# Shaping a nanobody against a KTSC domain protein

The target is a KTSC domain-containing protein from Pseudomonadota, and its sequence here may be one domain of the full protein. The site spans strands, loops and some helical surface, with a cluster of aromatic side chains and several charged ones.

Target sequence: MTVNIAMEAVNSSQIHSIGHDAATNTLAIRFKQRGEPAALYHYQNVTADDFAAFKGAESIGSHFGRCFKADTERFPFQRINEEKTEE

Starting nanobody (VHH): QVQLVETGGGLVQPGGSLKLSCAASGSISSNYDFGWYRQAPGKQRELVATMMFFGGTQSEDSVKGRFTISRDNAKNTVYLQMNSLKPEDTAVYYCNAESVRRTGREYWGQGTQVTVSS

Every structure and effect described here is predicted, and none comes from a binding measurement. Residues are numbered sequentially along each chain, without an antibody numbering scheme. Each trial mutates the best nanobody so far, called the parent, and is compared with it.

## The three binding loops

What happens when the CDR1 aspartate becomes tyrosine, in D33Y? The modelled interaction gets far weaker. In the parent, Asp33 forms a hydrogen bond with target Tyr41 and a salt bridge with target Arg79. The mutant cannot be placed reliably, plausibly because a bulky, neutral ring cannot replace that charge pair.

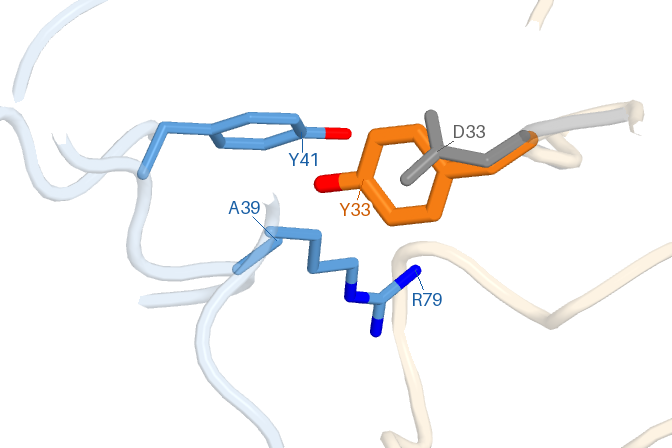
D33Y laid onto the parent's pose, with the old side chain gray, the new one orange and target Ala39, Tyr41 and Arg79 blue. In every panel, a dashed line is a polar contact in that particular model; only those that persist from model to model count as bonds in the text.

Does S99T, in CDR3, make a difference? It is predicted to be neutral, and the parent stays. Serine and threonine both hydrogen-bond to target Arg79 through their backbone, which probably explains why an added methyl group matters little.

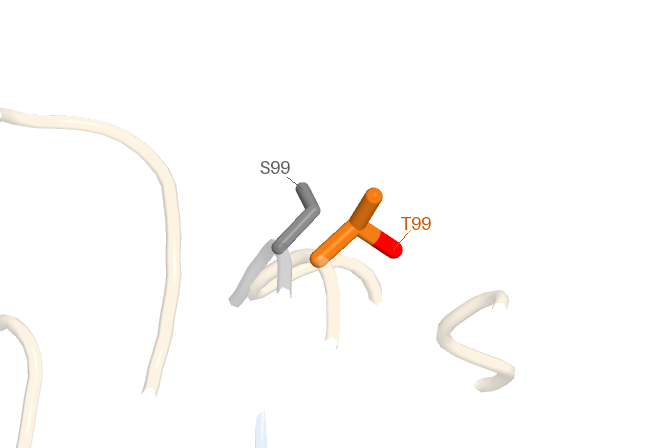
S99T, with no target residue close enough to be drawn.

How do G56S in CDR2 and V100I in CDR3 fare together? The pair leaves predicted binding about the same and is not kept. The binder's Ser56 rests against target Phe77, which glycine only grazes, while Ile100 repeats valine's packing on target Gln33 and backbone bond to target Ala39. Elsewhere, binder Phe54 trades target Gln14 for Phe64 and Lys69, with no evident net benefit.

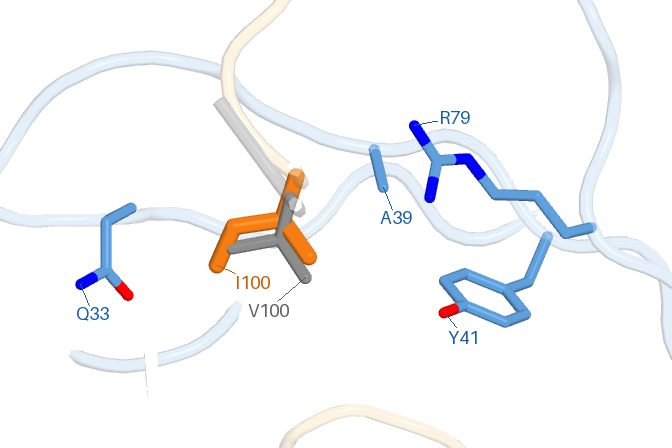
V100I beside target Gln33, Ala39, Tyr41 and Arg79.

What follows from combining M52Y in CDR2 with S99Q? The result is a poorer predicted binder, with no dependable position on the target. The parent's Met52 lies against target Phe31, Tyr41 and Phe77, and its Ser99 backbone bonds to target Arg79. A rigid tyrosine may crowd those aromatic rings, but the two mutations cannot be judged separately.

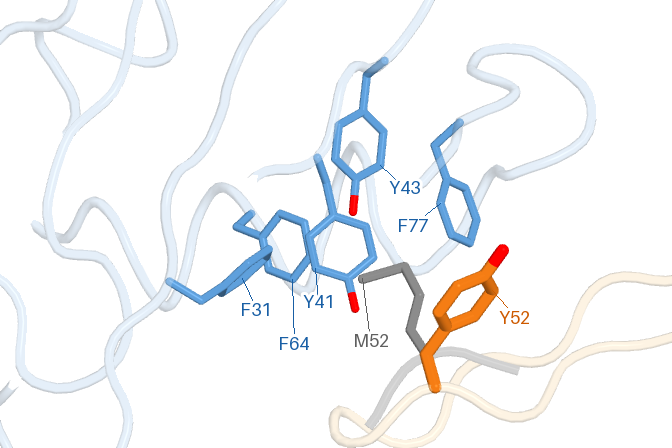
M52Y among target Phe31, Tyr41, Tyr43, Phe64 and Phe77.

What does G56R do? By the model, it makes the nanobody less likely to bind. The parent's Gly56 just brushes target Lys69 and Phe77. The mutant's contacts are uncertain, though a long, positive side chain may be hard to fit so near a lysine.

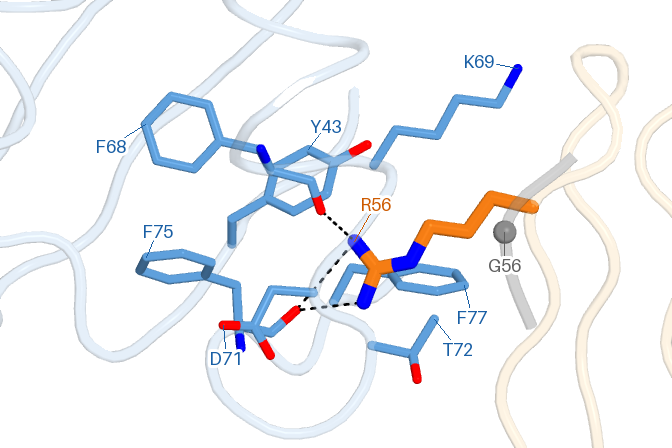
G56R with target residues including Lys69, Asp71, Thr72 and Phe77.

## Charged contacts of CDR1 and CDR3

What comes of shortening a CDR3 acid with E98D? The modelled interaction gets stronger, and this design becomes the parent. Like glutamate, the binder's Asp98 forms salt bridges with target Arg79 and Lys84. It stops packing on that lysine but adds a backbone hydrogen bond to the arginine. Binder Asp33 now also packs on target Arg79, and binder Phe54 shifts from target Gln14 to Phe64 and Lys69. The shorter acid may let the loop sit closer while keeping its charge pairs.

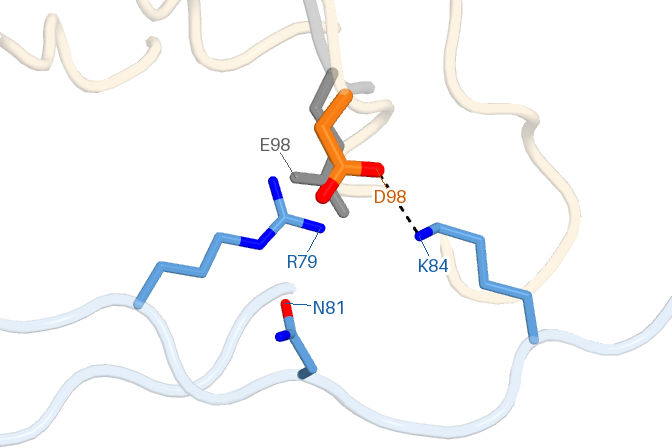
E98D beside target Arg79, Asn81 and Lys84.

How does this parent respond to D98Y with G104D? The combination is predicted to be deleterious, and its bound arrangement is unresolved. Tyrosine removes the charge that pairs with target Arg79 and Lys84. An acid in place of binder Gly104, which only skims target Lys84 and Thr85, apparently does not compensate.

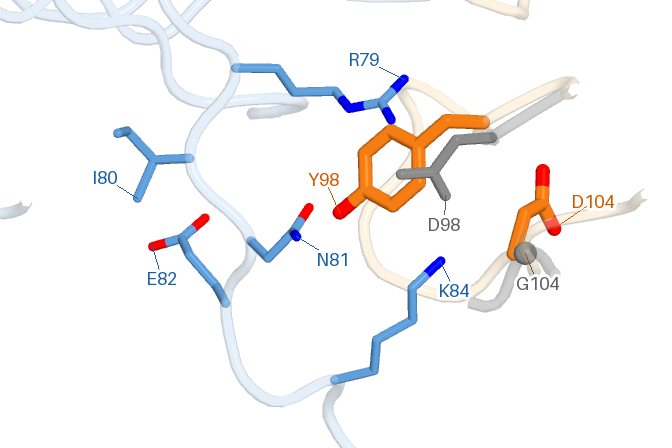
D98Y and G104D with target residues including Arg79, Glu82 and Lys84.

What is the effect of R102Y, further along CDR3? It gives a poorer predicted binder. The parent's Arg102 sits near the like charge of target Arg30, but it also makes a salt bridge with target Glu82 and a backbone bond with target Thr85. Tyr102 holds no lasting contact, and binder Thr57 loses its bond to target Thr72. Those losses seem to outweigh any relief from repulsion.

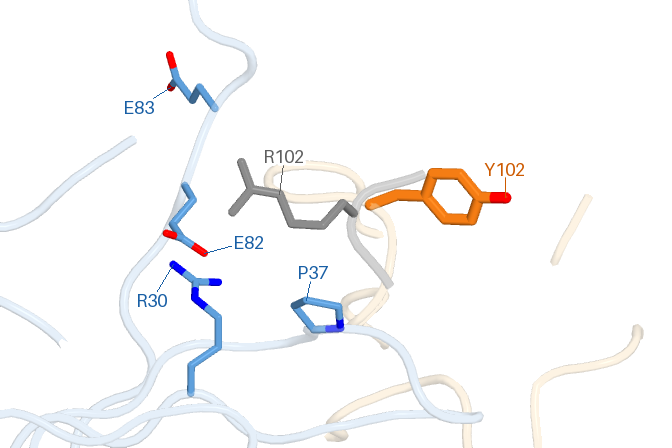
R102Y near target Arg30, Pro37, Glu82 and Glu83.

How does D33Y fare now that the parent carries Asp98? Again the nanobody is far less likely to bind, by the model, and has no trustworthy placement. The parent's Asp33 bonds to target Tyr41 and both packs and pairs with target Arg79. The second acid on that arginine does not appear to make the first dispensable.

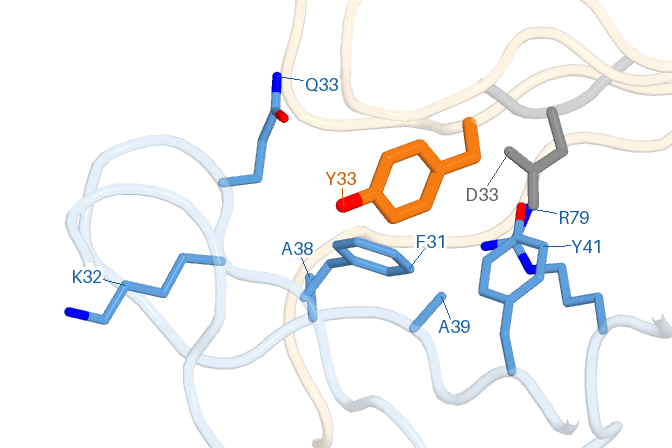
D33Y with target residues including Phe31, Gln33, Tyr41 and Arg79.

And what of a different ring, with D33W? This mutation is predicted to be strongly deleterious, and no convincing complex emerges. Tryptophan is larger still and, like tyrosine, lacks the carboxylate that serves target Tyr41 and Arg79. Lost charge and added bulk may both contribute.

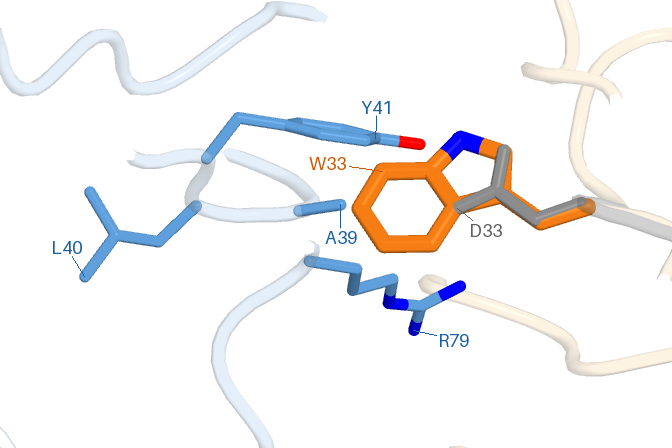
D33W laid onto the parent's pose, beside target Ala39, Leu40, Tyr41 and Arg79.

## The aromatic cluster and its flanks

What happens when a polar CDR2 residue turns hydrophobic, in Q58L? The modelled interaction weakens. The parent's Gln58 lies against target Pro76 and Phe77 and hydrogen-bonds to the latter's backbone. Leucine's side chain cannot make that bond, a likely cost, although the mutant's own contacts are undetermined.

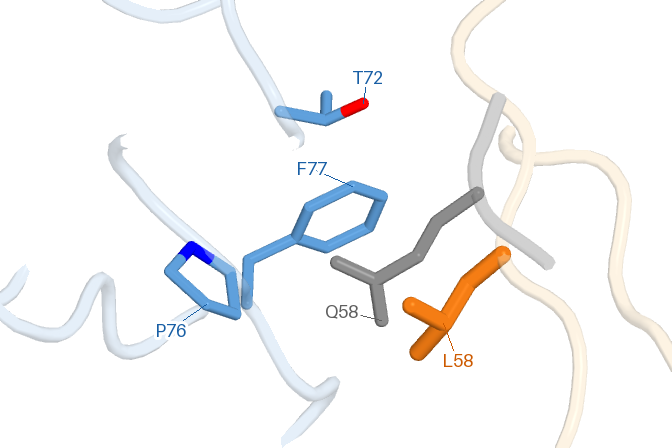
Q58L beside target Thr72, Pro76 and Phe77.

What does D98Y do on its own? It yields a poorer predicted binder that cannot be positioned with confidence. Replacing binder Asp98 is thus harmful even without G104D, consistent with a need for its salt bridges to target Arg79 and Lys84.

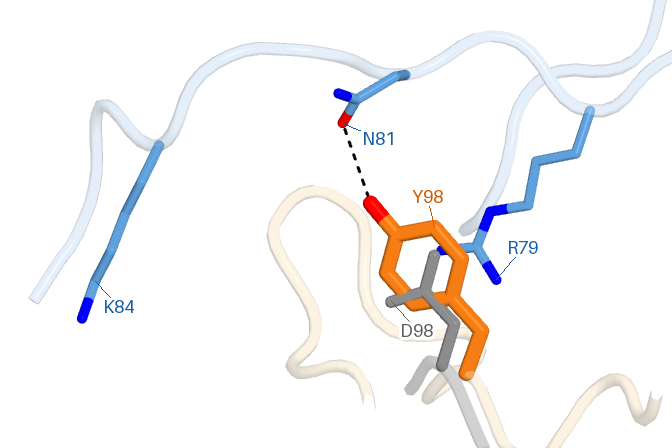
D98Y beside target Arg79, Asn81 and Lys84.

How does the interface respond to M52A? The mutation is predicted to be beneficial and is carried forward. The binder's Ala52 still touches target Tyr41 and Phe77, as methionine does in the parent. Binder Phe54 gains contact with target Ala38, while other contacts lapse, including that of binder Phe53 with target Phe31. The contacts alone do not explain the gain, but a small side chain may let the surrounding rings settle more easily.

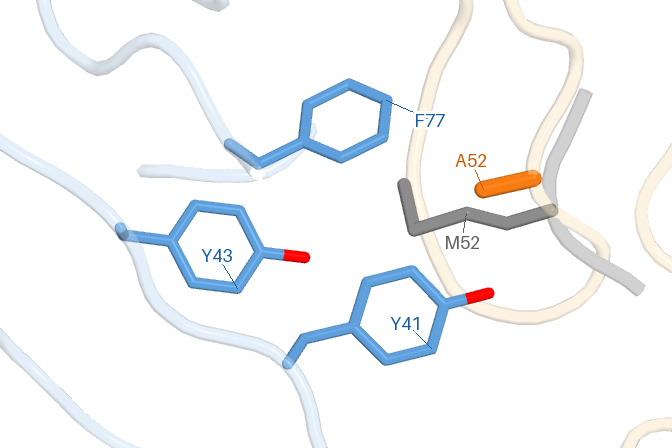
M52A among target Tyr41, Tyr43 and Phe77.

What about V100Y, in CDR3? The modelled interaction becomes much weaker. The binder's Tyr100 packs against target Gln33, Ala38 and Ala39, but valine's backbone bond to that last residue disappears. Binder Phe53 and Phe54 also lose touch with target Gln33 and Ala38, respectively. The ring seems to gain its contacts at the expense of backbone pairing and of its neighbors.

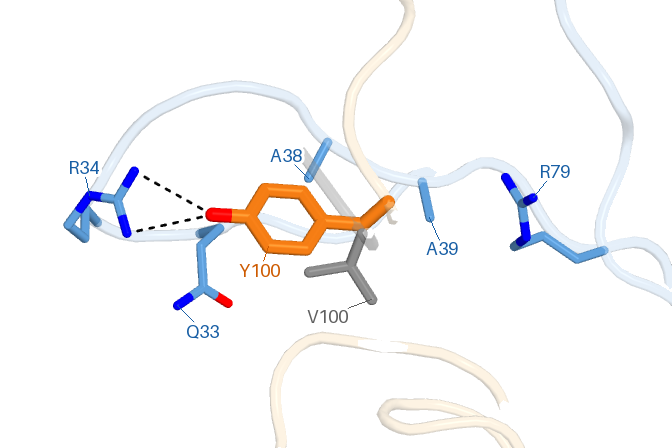
V100Y with target Gln33, Arg34, Ala38, Ala39 and Arg79.

Where do D33E and R102N lead together? They make a far poorer predicted binder. Its Glu33 keeps the hydrogen bond to target Tyr41 and touches target Arg79, but the salt bridge is gone. Its Asn102 makes only glancing contacts, where arginine packs on target Pro37 and Ala38. Either loss could be responsible, and the first shows that keeping a charge need not keep a salt bridge.

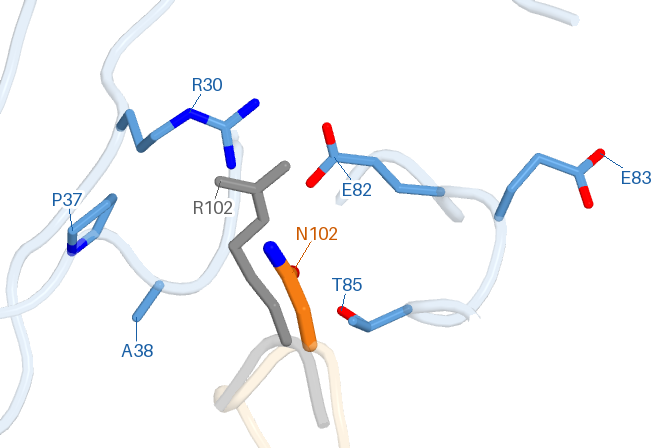
R102N with target residues including Arg30, Pro37, Ala38 and Glu82.

Does G104S change anything? The model rates this nanobody less likely to bind. The parent's Gly104 has no persistent target contact, and serine scarcely reaches target Lys84, while binder Phe53 and Phe54 change partners. These contacts offer no clear cause, though the loop may rely on glycine's backbone freedom.

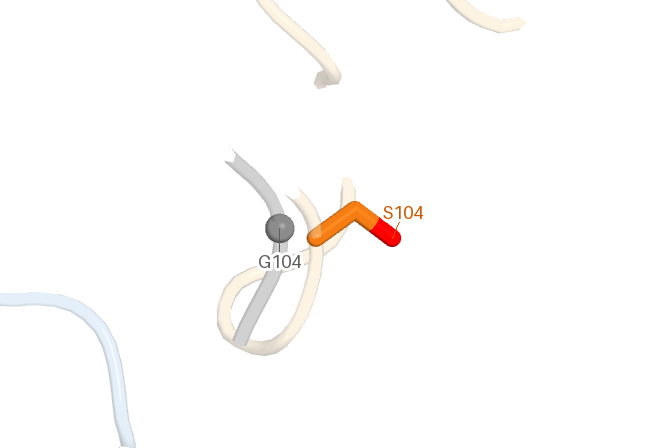
G104S, with no target residue near enough to be drawn.

What results from two arginines, D33R and A52R? The pair is predicted to be highly deleterious, leaving the binding geometry unsettled. The first puts a positive charge where the parent's aspartate pairs with target Arg79. The second puts a long, charged chain where alanine meets target Tyr41 and Phe77. Repulsion and crowding are both plausible, and the trial does not separate them.

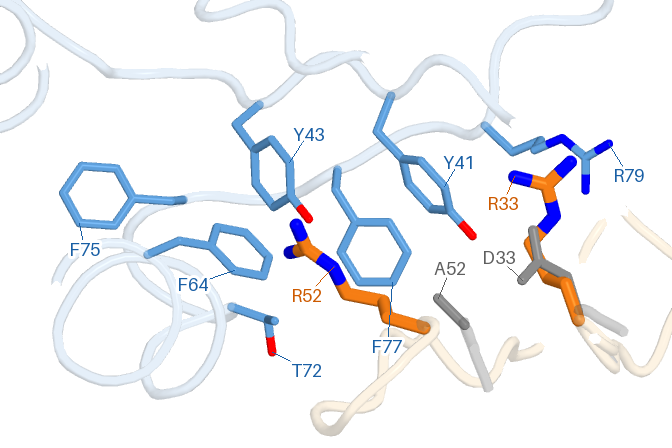
D33R and A52R laid onto the parent's pose, with target residues including Tyr41, Phe77 and Arg79.

What results from two added hydroxyls, F54Y and G56S? The modelled interaction gets far stronger, and both are kept. The parent's Phe54 packs on target Phe31, Lys32, Ala38 and Tyr41. The new Tyr54 keeps the two aromatic partners, exchanges the others for target Phe64 and Lys69, and hydrogen-bonds to target Tyr43, while its backbone bonds to that lysine.

The binder's Ser56 bonds to the backbone of target Lys69 and rests on target Phe77, residues that glycine hardly reaches. Binder Phe53 also moves from target Gln33 onto Phe31 and Tyr41. The hydroxyls appear to add polar anchors while preserving ring packing. Neither mutation is tested alone, and G56S also occurs in the earlier neutral pair, so the credit belongs to the combination.

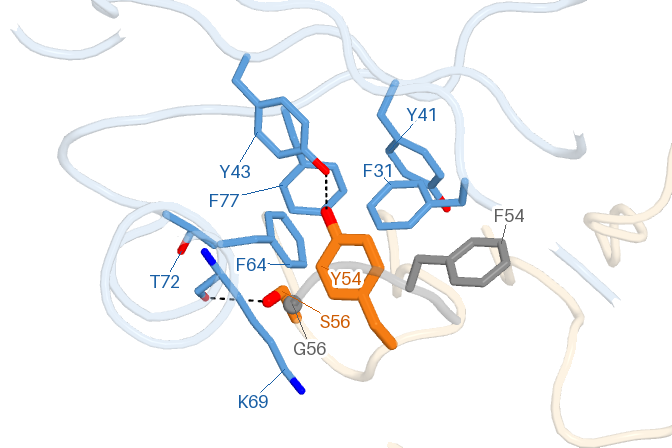
F54Y and G56S with target residues including Tyr41, Tyr43, Phe64, Lys69 and Phe77.

## The whole interface

The best design carries M52A, F54Y, G56S and E98D. It is a far better predicted binder than the starting nanobody, and its interface is modelled with confidence.

Final sequence: QVQLVETGGGLVQPGGSLKLSCAASGSISSNYDFGWYRQAPGKQRELVATMAFYGSTQSEDSVKGRFTISRDNAKNTVYLQMNSLKPEDTAVYYCNADSVRRTGREYWGQGTQVTVSS

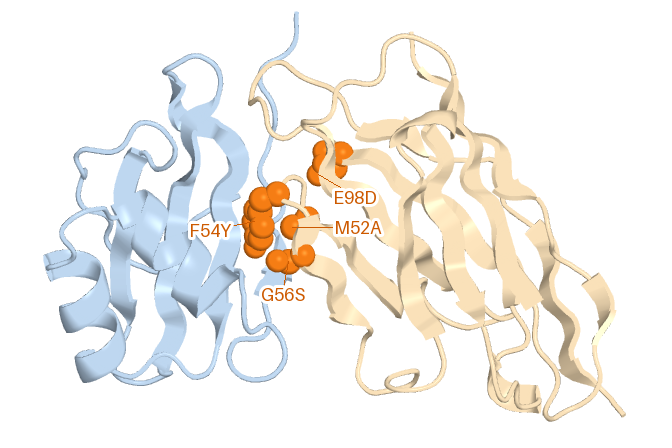
The final complex, with the target pale blue, the binder pale orange and the side chains that differ from the start as orange spheres.

## What this target wants from a binder

The predictions favor short acids around target Arg79. Binder Asp33 pairs with it and bonds to target Tyr41, while binder Asp98 bridges it and target Lys84. At the target's aromatic cluster, they favor a small binder residue at 52, tyrosine at 54 together with serine at 56, and a glutamine at 58 that can bond to the target backbone.

In CDR3, the predictions favor preserving backbone hydrogen bonds, with modest side chains at 99 and 100, and retaining Arg102 and Gly104. The binder changes to avoid are aromatic rings at 33, 98, 100 or 102, arginine at 56, leucine at 58 and serine at 104. Large residues at 52 and glutamate or arginine at 33 also look unfavorable, though that evidence comes only from paired mutations.